A nanobody against a pyridoxamine 5'-phosphate oxidase domain protein

Consider a serine at the start of a helix, just after a loop glycine, offering both its hydroxyl and its backbone for hydrogen bonding. Nearby lie several valines and acidic side chains. This is our site on the target, a pyridoxamine 5'-phosphate oxidase N-terminal domain-containing protein.

Here is the target: MVKMPPDVQEAISKQSPVPVATADSAGKPNVVFVGFLRIVDDETIQIADNFFDKTAANLGENPHVSIVVYDGEKKKSFQIKGSVEIVTEGSVYADVVAWVHAKSKALPAKAAVVMHVEEVYNAMYGPDAGKRII

And here is the starting nanobody: QVQLQESGGGLVQPGGSLRLSCAASGFTVSESHMYWVRQAPEKGLEWVSTIYRDTGSIYYKDSVKGRFTVSRDNAKNTLYLQMNSLKPEDAAQYYCATYEPRGGSLIDYRGQGTQVTVSS

In silico complex, binder last:
Amino acid sequence: MVKMPPDVQEAISKQSPVPVATADSAGKPNVVFVGFLRIVDDETIQIADNFFDKTAANLGENPHVSIVVYDGEKKKSFQIKGSVEIVTEGSVYADVVAWVHAKSKALPAKAAVVMHVEEVYNAMYGPDAGKRII
Amino acid sequence: QVQLQESGGGLVQPGGSLRLSCAASGFTVSESHMYWVRQAPEKGLEWVSTIYRDTGSIYYKDSVKGRFTVSRDNAKNTLYLQMNSLKPEDAAQYYCATYEPRGGSLIDYRGQGTQVTVSS
């Protein structure tokens, strides 16, 4: 796992919803907007599965995820890649359920998706486009 | 190997206080996300509080905010839960917990728990 720099974390925190990309084992891509995504430390992002369908199926067979964020005020954009664990019980899941239900008790909170950050790239146009930051 | 041992539970009257301790071994508390959770009879596991490793930021279930305080003593590798103004709805078996990633899954570690009983 790698540590996200502060400007990457800021860009993630400013964006809602966040586009989240997954693929099945054959490489067929899927992208959804996710409203429940938070940073829990500089290596870890949590996502709540309320209404995943193809995303959940993809993560079950190919536990890799990419997200992209754009901070228009700072003119910065980042691509963040990682691997996930799907969690449906225990203390991490209980915490995610509480987070979701603080917003709305009607949301199903079907699973917690724990993303471990592995790679960060510059996604802003210019001379550093596509370069690995960490 | 990861071990957690809760202590400090007991019987108190409504409005009373208790301080729970969570002695940890096999890992460093300050380098881990730590949780307090509780379970009443015939109910599911309920989240109480989280302390995050990096910032030490602490978050509480709304119903315990202002009454419960989490702290840790890094020299003793111990997590605490100070519970004030206890109510009957706080009665439960209390556990401290952490987790460890293992090959695409998370291992959720917790101790045997300590019983908190609130009665008049």
């Amino acid at each position: 796992m790698v540590k996200m720099p502060p400007d990457v974390q800021e860009a993630i925190s400013k964006q809602s919803p966040v586009p989240v990309a997954t693929a099945d084992s054959a490489g067929k891509p899927n992208v959804v907007f996710v409203g429940f995504l938070r940073i829990v430390d500089d290596e870890t992002i949590q996502i709540a599965d309320n209404f995943f369908d193809k995303t959940a199926a993809n993560l079950g067979e190919n536990p890799h995820v990419s997200i992209v964020v754009y901070d228009g005020e700072k003119k910065k954009s980042f691509q963040i890649k990682g691997s996930v664990e799907i969690v449906t019980e225990g203390s991490v899941y209980a915490d995610v359920v509480a987070w979701v239900h603080a917003k709305s008790k009607a949301l199903p909170a079907k699973a917690a998706v724990v993303m471990h950050v592995e790679e960060v790239y510059n996604a802003m146009y210019g001379p550093d486009a596509g370069k690995r930051i960490i | 190997q990861v071990q957690l041992q809760e202590s400090g539970g007991g019987l108190v009257q409504p409005g009373g206080s208790l301080r729970l301790s969570c002695a940890a071994s096999g890992f460093t508390v300050s380098e881990s996300h730590m949780y307090w959770v509780r379970q009443a009879p015939e109910k599911g596991l309920e989240w109480v509080s989280t302390i995050y490793r990096d910032t030490g930021s602490i978050y509480y279930k709304d119903s315990v905010k202002g009454r419960f305080t989490v702290s840790r003593d890094n020299a003793k590798n111990t997590l605490y839960l100070q519970m004030n103004s206890l109510k009957p709805e706080d009665a439960a078996q209390y556990y401290c917990a952490t987790y460890e990633p293992r090959g695409g899954s998370l291992i959720d570690y917790r101790g045997q728990g300590t019983q908190v009983t609130v009665s008049s």

All the structures are models, and every verdict on binding is a prediction drawn from them, with nothing measured. Residues are numbered sequentially along each chain, without an antibody numbering scheme.

Our serine is target S91, and the binder's D108 hydrogen bonds to it. Binder Y35, V37 and W47 lie against its helix, while CDR2 faces the acidic stretch around target D41. Each round is compared with the best design so far, the parent sequence.

We begin with S105K in CDR3, which gives a better predicted binder. Serine and lysine both only graze target E85, though binder L106 gains a contact with target V92. The positive charge may suit this acidic surface, even without a salt bridge. K105 is carried forward.

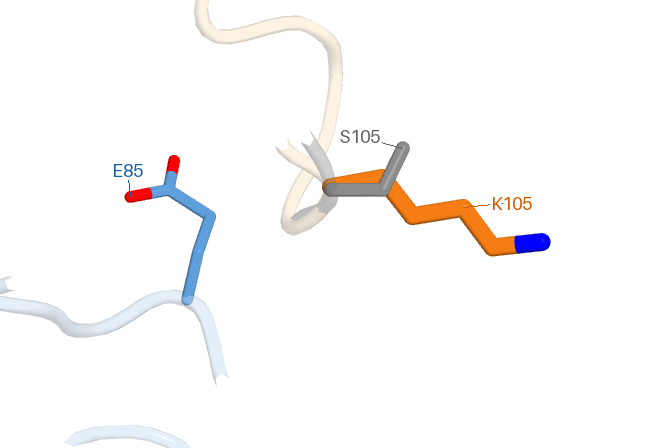
S105K beside target E85, with the old side chain in gray, the new one in orange and target residues in blue. Dashes in these pictures mark polar contacts in a single prediction; the text follows the consensus of the predictions, so the two can differ.

Next door, G104V sends computed binding sharply down. The glycine only brushes target V84 and E85, yet with valine the nanobody cannot be placed reliably. Perhaps the loop needs a backbone shape that glycine adopts most easily.

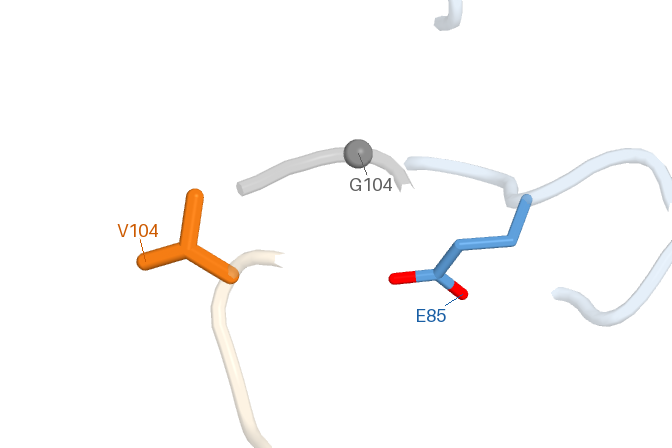
G104V laid onto the parent's pose, near target E85.

In CDR2, Y52N makes a far poorer predicted binder. The tyrosine rests against target V40, and the asparagine variant has no dependable binding mode. A short polar side chain may be unable to cover that valine.

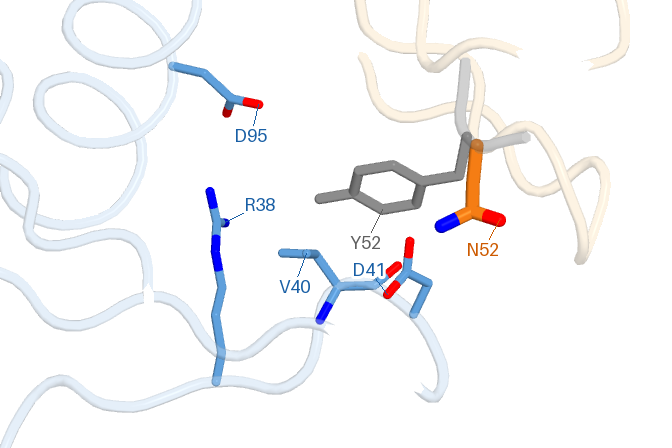
Y52N laid onto the parent's pose, with target R38, V40, D41 and D95.

One position along, R53K improves predicted binding. Arginine forms salt bridges with target D41 and E43, whereas lysine keeps the packing and salt bridge at D41 alone. These contacts do not explain the gain. K53 joins the parent sequence.

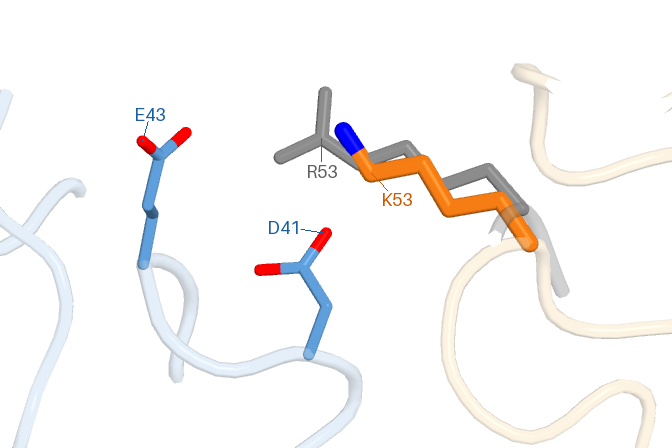
R53K with target D41 and E43.

Back in CDR3, G104K makes the modelled interaction much weaker. Lysine, like glycine, hardly reaches target E85. Elsewhere, binder L106 gains a backbone hydrogen bond to E85, while binder P101 loses its packing against target H116. As with valine, replacing glycine may distort the loop.

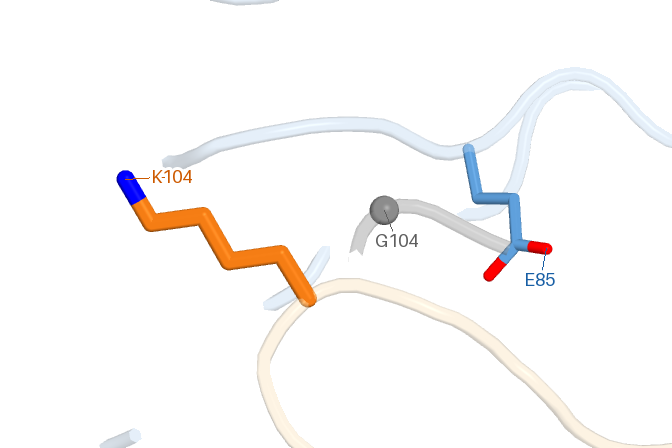
G104K beside target E85.

T98Q, at the base of CDR3, is predicted to destabilize the complex severely. Threonine makes only glancing contact with target S91, and the variant yields no trustworthy arrangement. The contacts say little here, though threonine may support the loop from within.

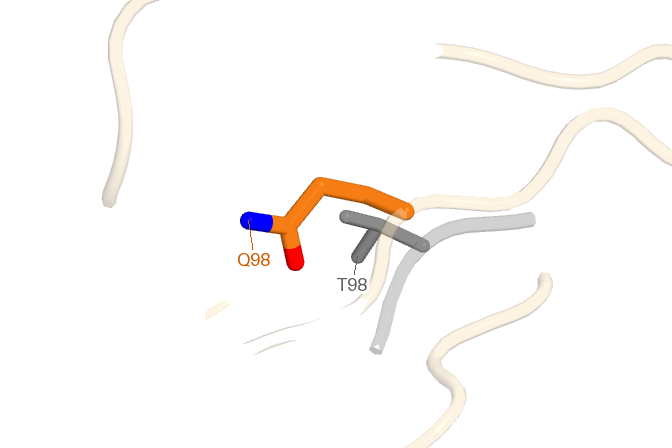
T98Q, with no target residue close enough to be drawn.

In CDR1, Y35E greatly reduces predicted binding. Tyrosine lies across target S91, V92 and D95, and with glutamate the model finds no convincing fit. Losing the ring while bringing a negative charge toward D95 is a plausible cause.

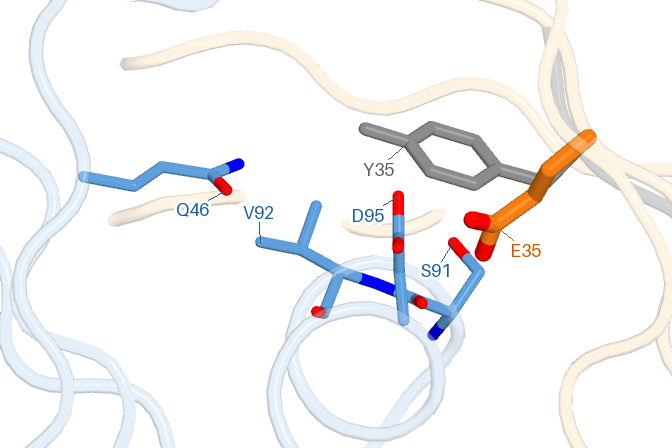
Y35E laid onto the parent's pose, with target Q46, S91, V92 and D95.

With D108T in CDR3, computed binding falls steeply. Aspartate sits against target G90 and hydrogen bonds to both the side chain and backbone of S91. The variant's placement is uncertain. A carboxylate suits the exposed amides at the start of a helix, and neutral threonine probably cannot stand in for it.

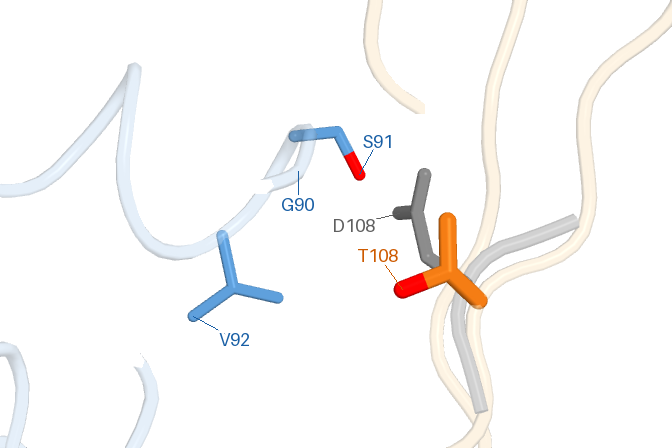
D108T laid onto the parent's pose, with target G90, S91 and V92.

A97D, where CDR3 begins, is a much poorer predicted binder. Alanine just skims target S91, and the aspartate variant gives no reliable complex. There may be little room for a larger, charged group here.

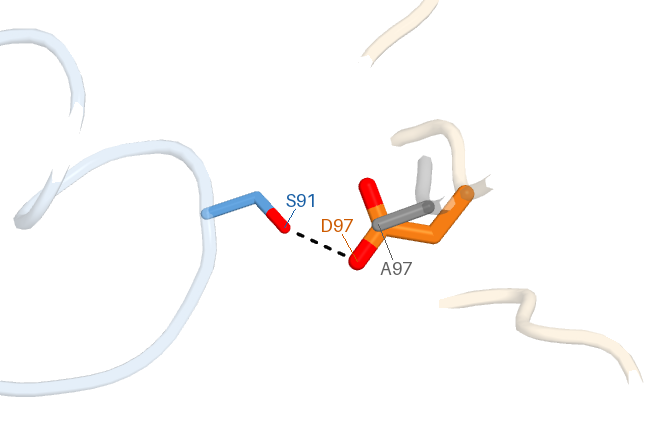
A97D near target S91.

Returning to CDR1, we try Y35M, and the modelled interaction gets far weaker. The tyrosine's packing against target S91, V92 and D95 gives way to an uncertain fit. Methionine is uncharged, so repulsion cannot explain both this result and the glutamate one. Their common problem may be the missing ring.

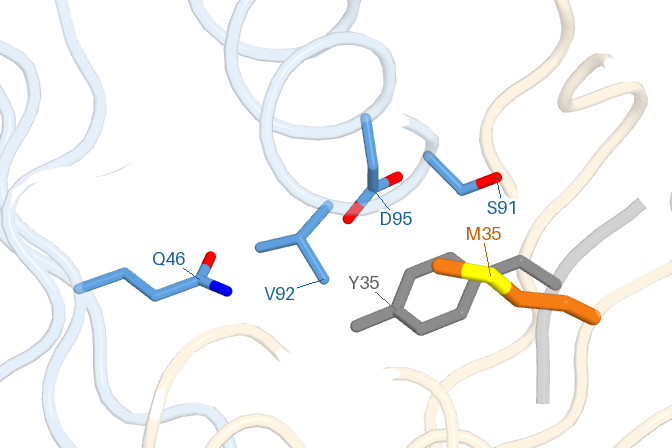
Y35M among target Q46, S91, V92 and D95.

The CDR3 mutation L106F is predicted to destabilize the complex strongly. Leucine nestles among target E85, V87, V92 and V114, while the phenylalanine variant cannot be positioned with confidence. Both side chains are hydrophobic, which suggests that this valine patch is selective about size and shape.

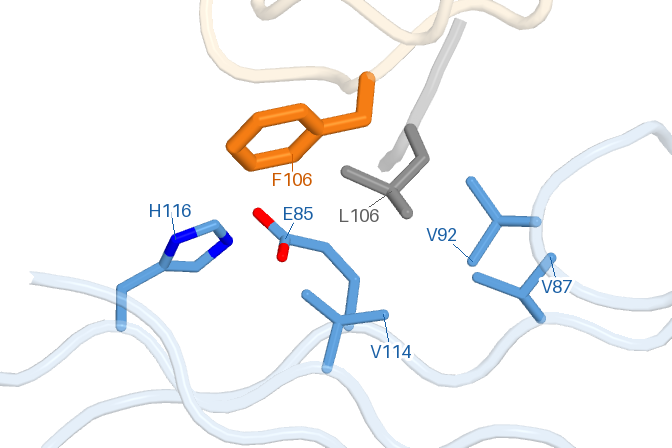
L106F laid onto the parent's pose, with target E85, V87, V92, V114 and H116.

The next round pairs Y35H with K53R, and predicted binding is heavily reduced. In the parent sequence, Y35 covers the target helix and K53 pairs with target D41; the double mutant has no credible placement. We cannot divide the blame, although earlier rounds favor both original residues.

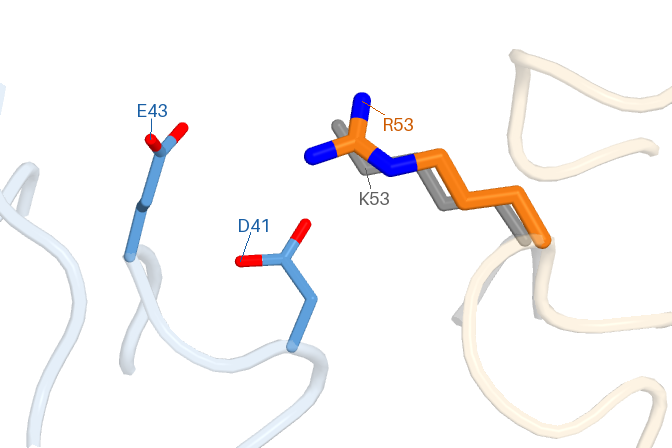
K53R from the double mutant, laid onto the parent's pose, with target D41 and E43.

Y99W, in CDR3, takes computed binding a long way down. Tyrosine leans on target V92, and tryptophan leaves the binding mode unresolved. The larger ring system may crowd this part of the interface.

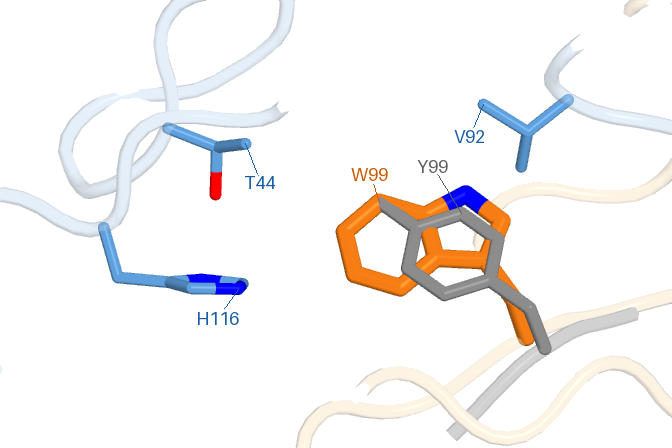
Y99W with target T44, V92 and H116.

Now Y52R and D54G come together in CDR2, and the result is a far better predicted binder. Arginine keeps the packing against target V40, although it approaches the like charge of target R38. Neither residue at binder position 54 makes a steady contact in this comparison, so the contacts alone do not explain the gain. Both mutations make the loop more positive, which may suit the acidic surroundings, but this round cannot separate them. Both enter the parent sequence.

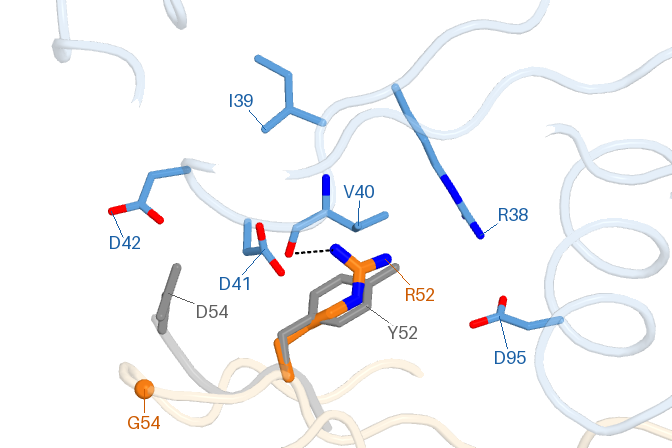
Y52R and D54G with target R38, I39, V40, D41, D42 and D95.

H33A, in CDR1, is predicted to stabilize the complex. Histidine touches target V40 and D41 and hydrogen bonds to D41, whereas alanine has no lasting contact. Meanwhile, binder K53 gains a salt bridge with target E43, and binder L106 trades target V114 for V92. The smaller residue may let neighboring loops settle more favorably. A33 is kept.

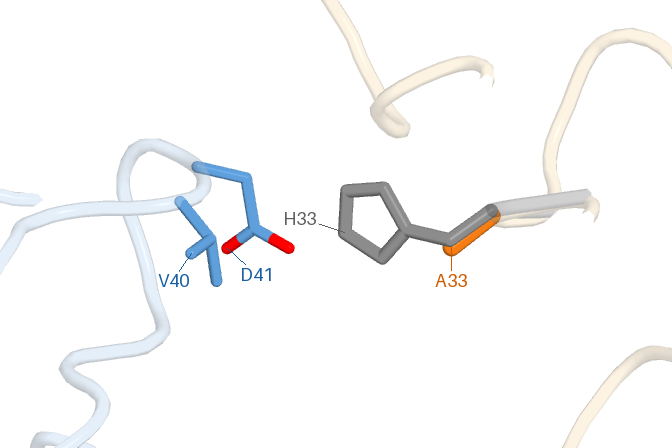
H33A beside target V40 and D41.

R52Y puts tyrosine back in CDR2, and the modelled interaction becomes much weaker. In this parent sequence, arginine hydrogen bonds to the backbone of target I39. Tyrosine still covers V40 but bonds to target D95 instead, and binder L106 regains target V114. Because G54 stays, this round shows that arginine itself matters to the prediction, perhaps through its charge or that backbone bond.

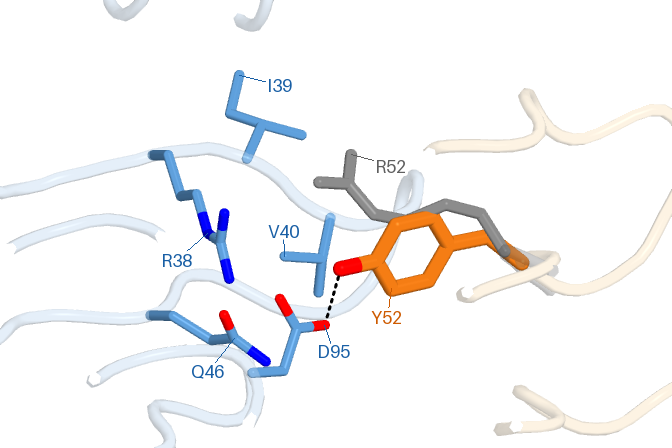
R52Y with target R38, I39, V40, Q46 and D95.

With K105Y in CDR3, predicted binding is essentially unchanged. Either side chain only grazes target E85, and binder L106 picks up target V114. Since tyrosine does about as well, charge alone is unlikely to explain lysine's earlier advantage over serine. The parent sequence keeps K105.

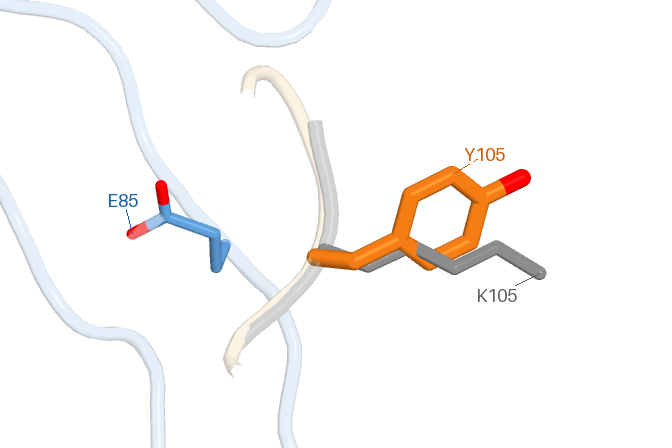
K105Y beside target E85.

The best design overall carries H33A, Y52R, R53K, D54G and S105K. It is a far better predicted binder than the start, and its interface is modelled with confidence.

Its sequence is: QVQLQESGGGLVQPGGSLRLSCAASGFTVSESAMYWVRQAPEKGLEWVSTIRKGTGSIYYKDSVKGRFTVSRDNAKNTLYLQMNSLKPEDAAQYYCATYEPRGGKLIDYRGQGTQVTVSS

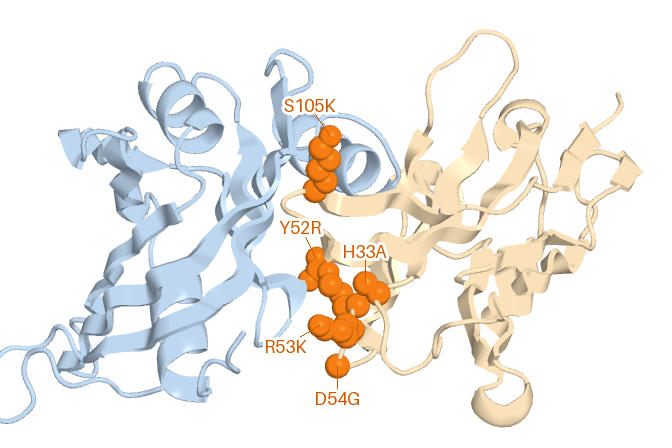
The whole final complex, with the target in pale blue, the binder in pale orange and the side chains that differ from the start as orange spheres.

So what does this target want? At the helix, the predictions favor an aspartate at binder position 108 to hydrogen bond with target S91, tyrosines at 35 and 99 against target V92, and a leucine at 106 on the valine patch. Binder V37, L45, W47 and P101 add packing, and T50 hydrogen bonds to target D95, although none of these is varied here.

Along the target strand, the predictions favor a positive CDR2, with arginine at 52 reaching target I39 and V40, and lysine at 53 pairing with target D41 and E43. Binder G54 accompanies them, its own contribution untested. Alanine is preferred to histidine at binder position 33, glycine is preferred at 104, and 105 accepts lysine or tyrosine.

What the predictions argue against is replacing the binder's Y35 or D108, enlarging its side chains at 99 or 106, adding a side chain at 104, or putting larger polar groups at 97 and 98, even though those last three positions scarcely meet the target.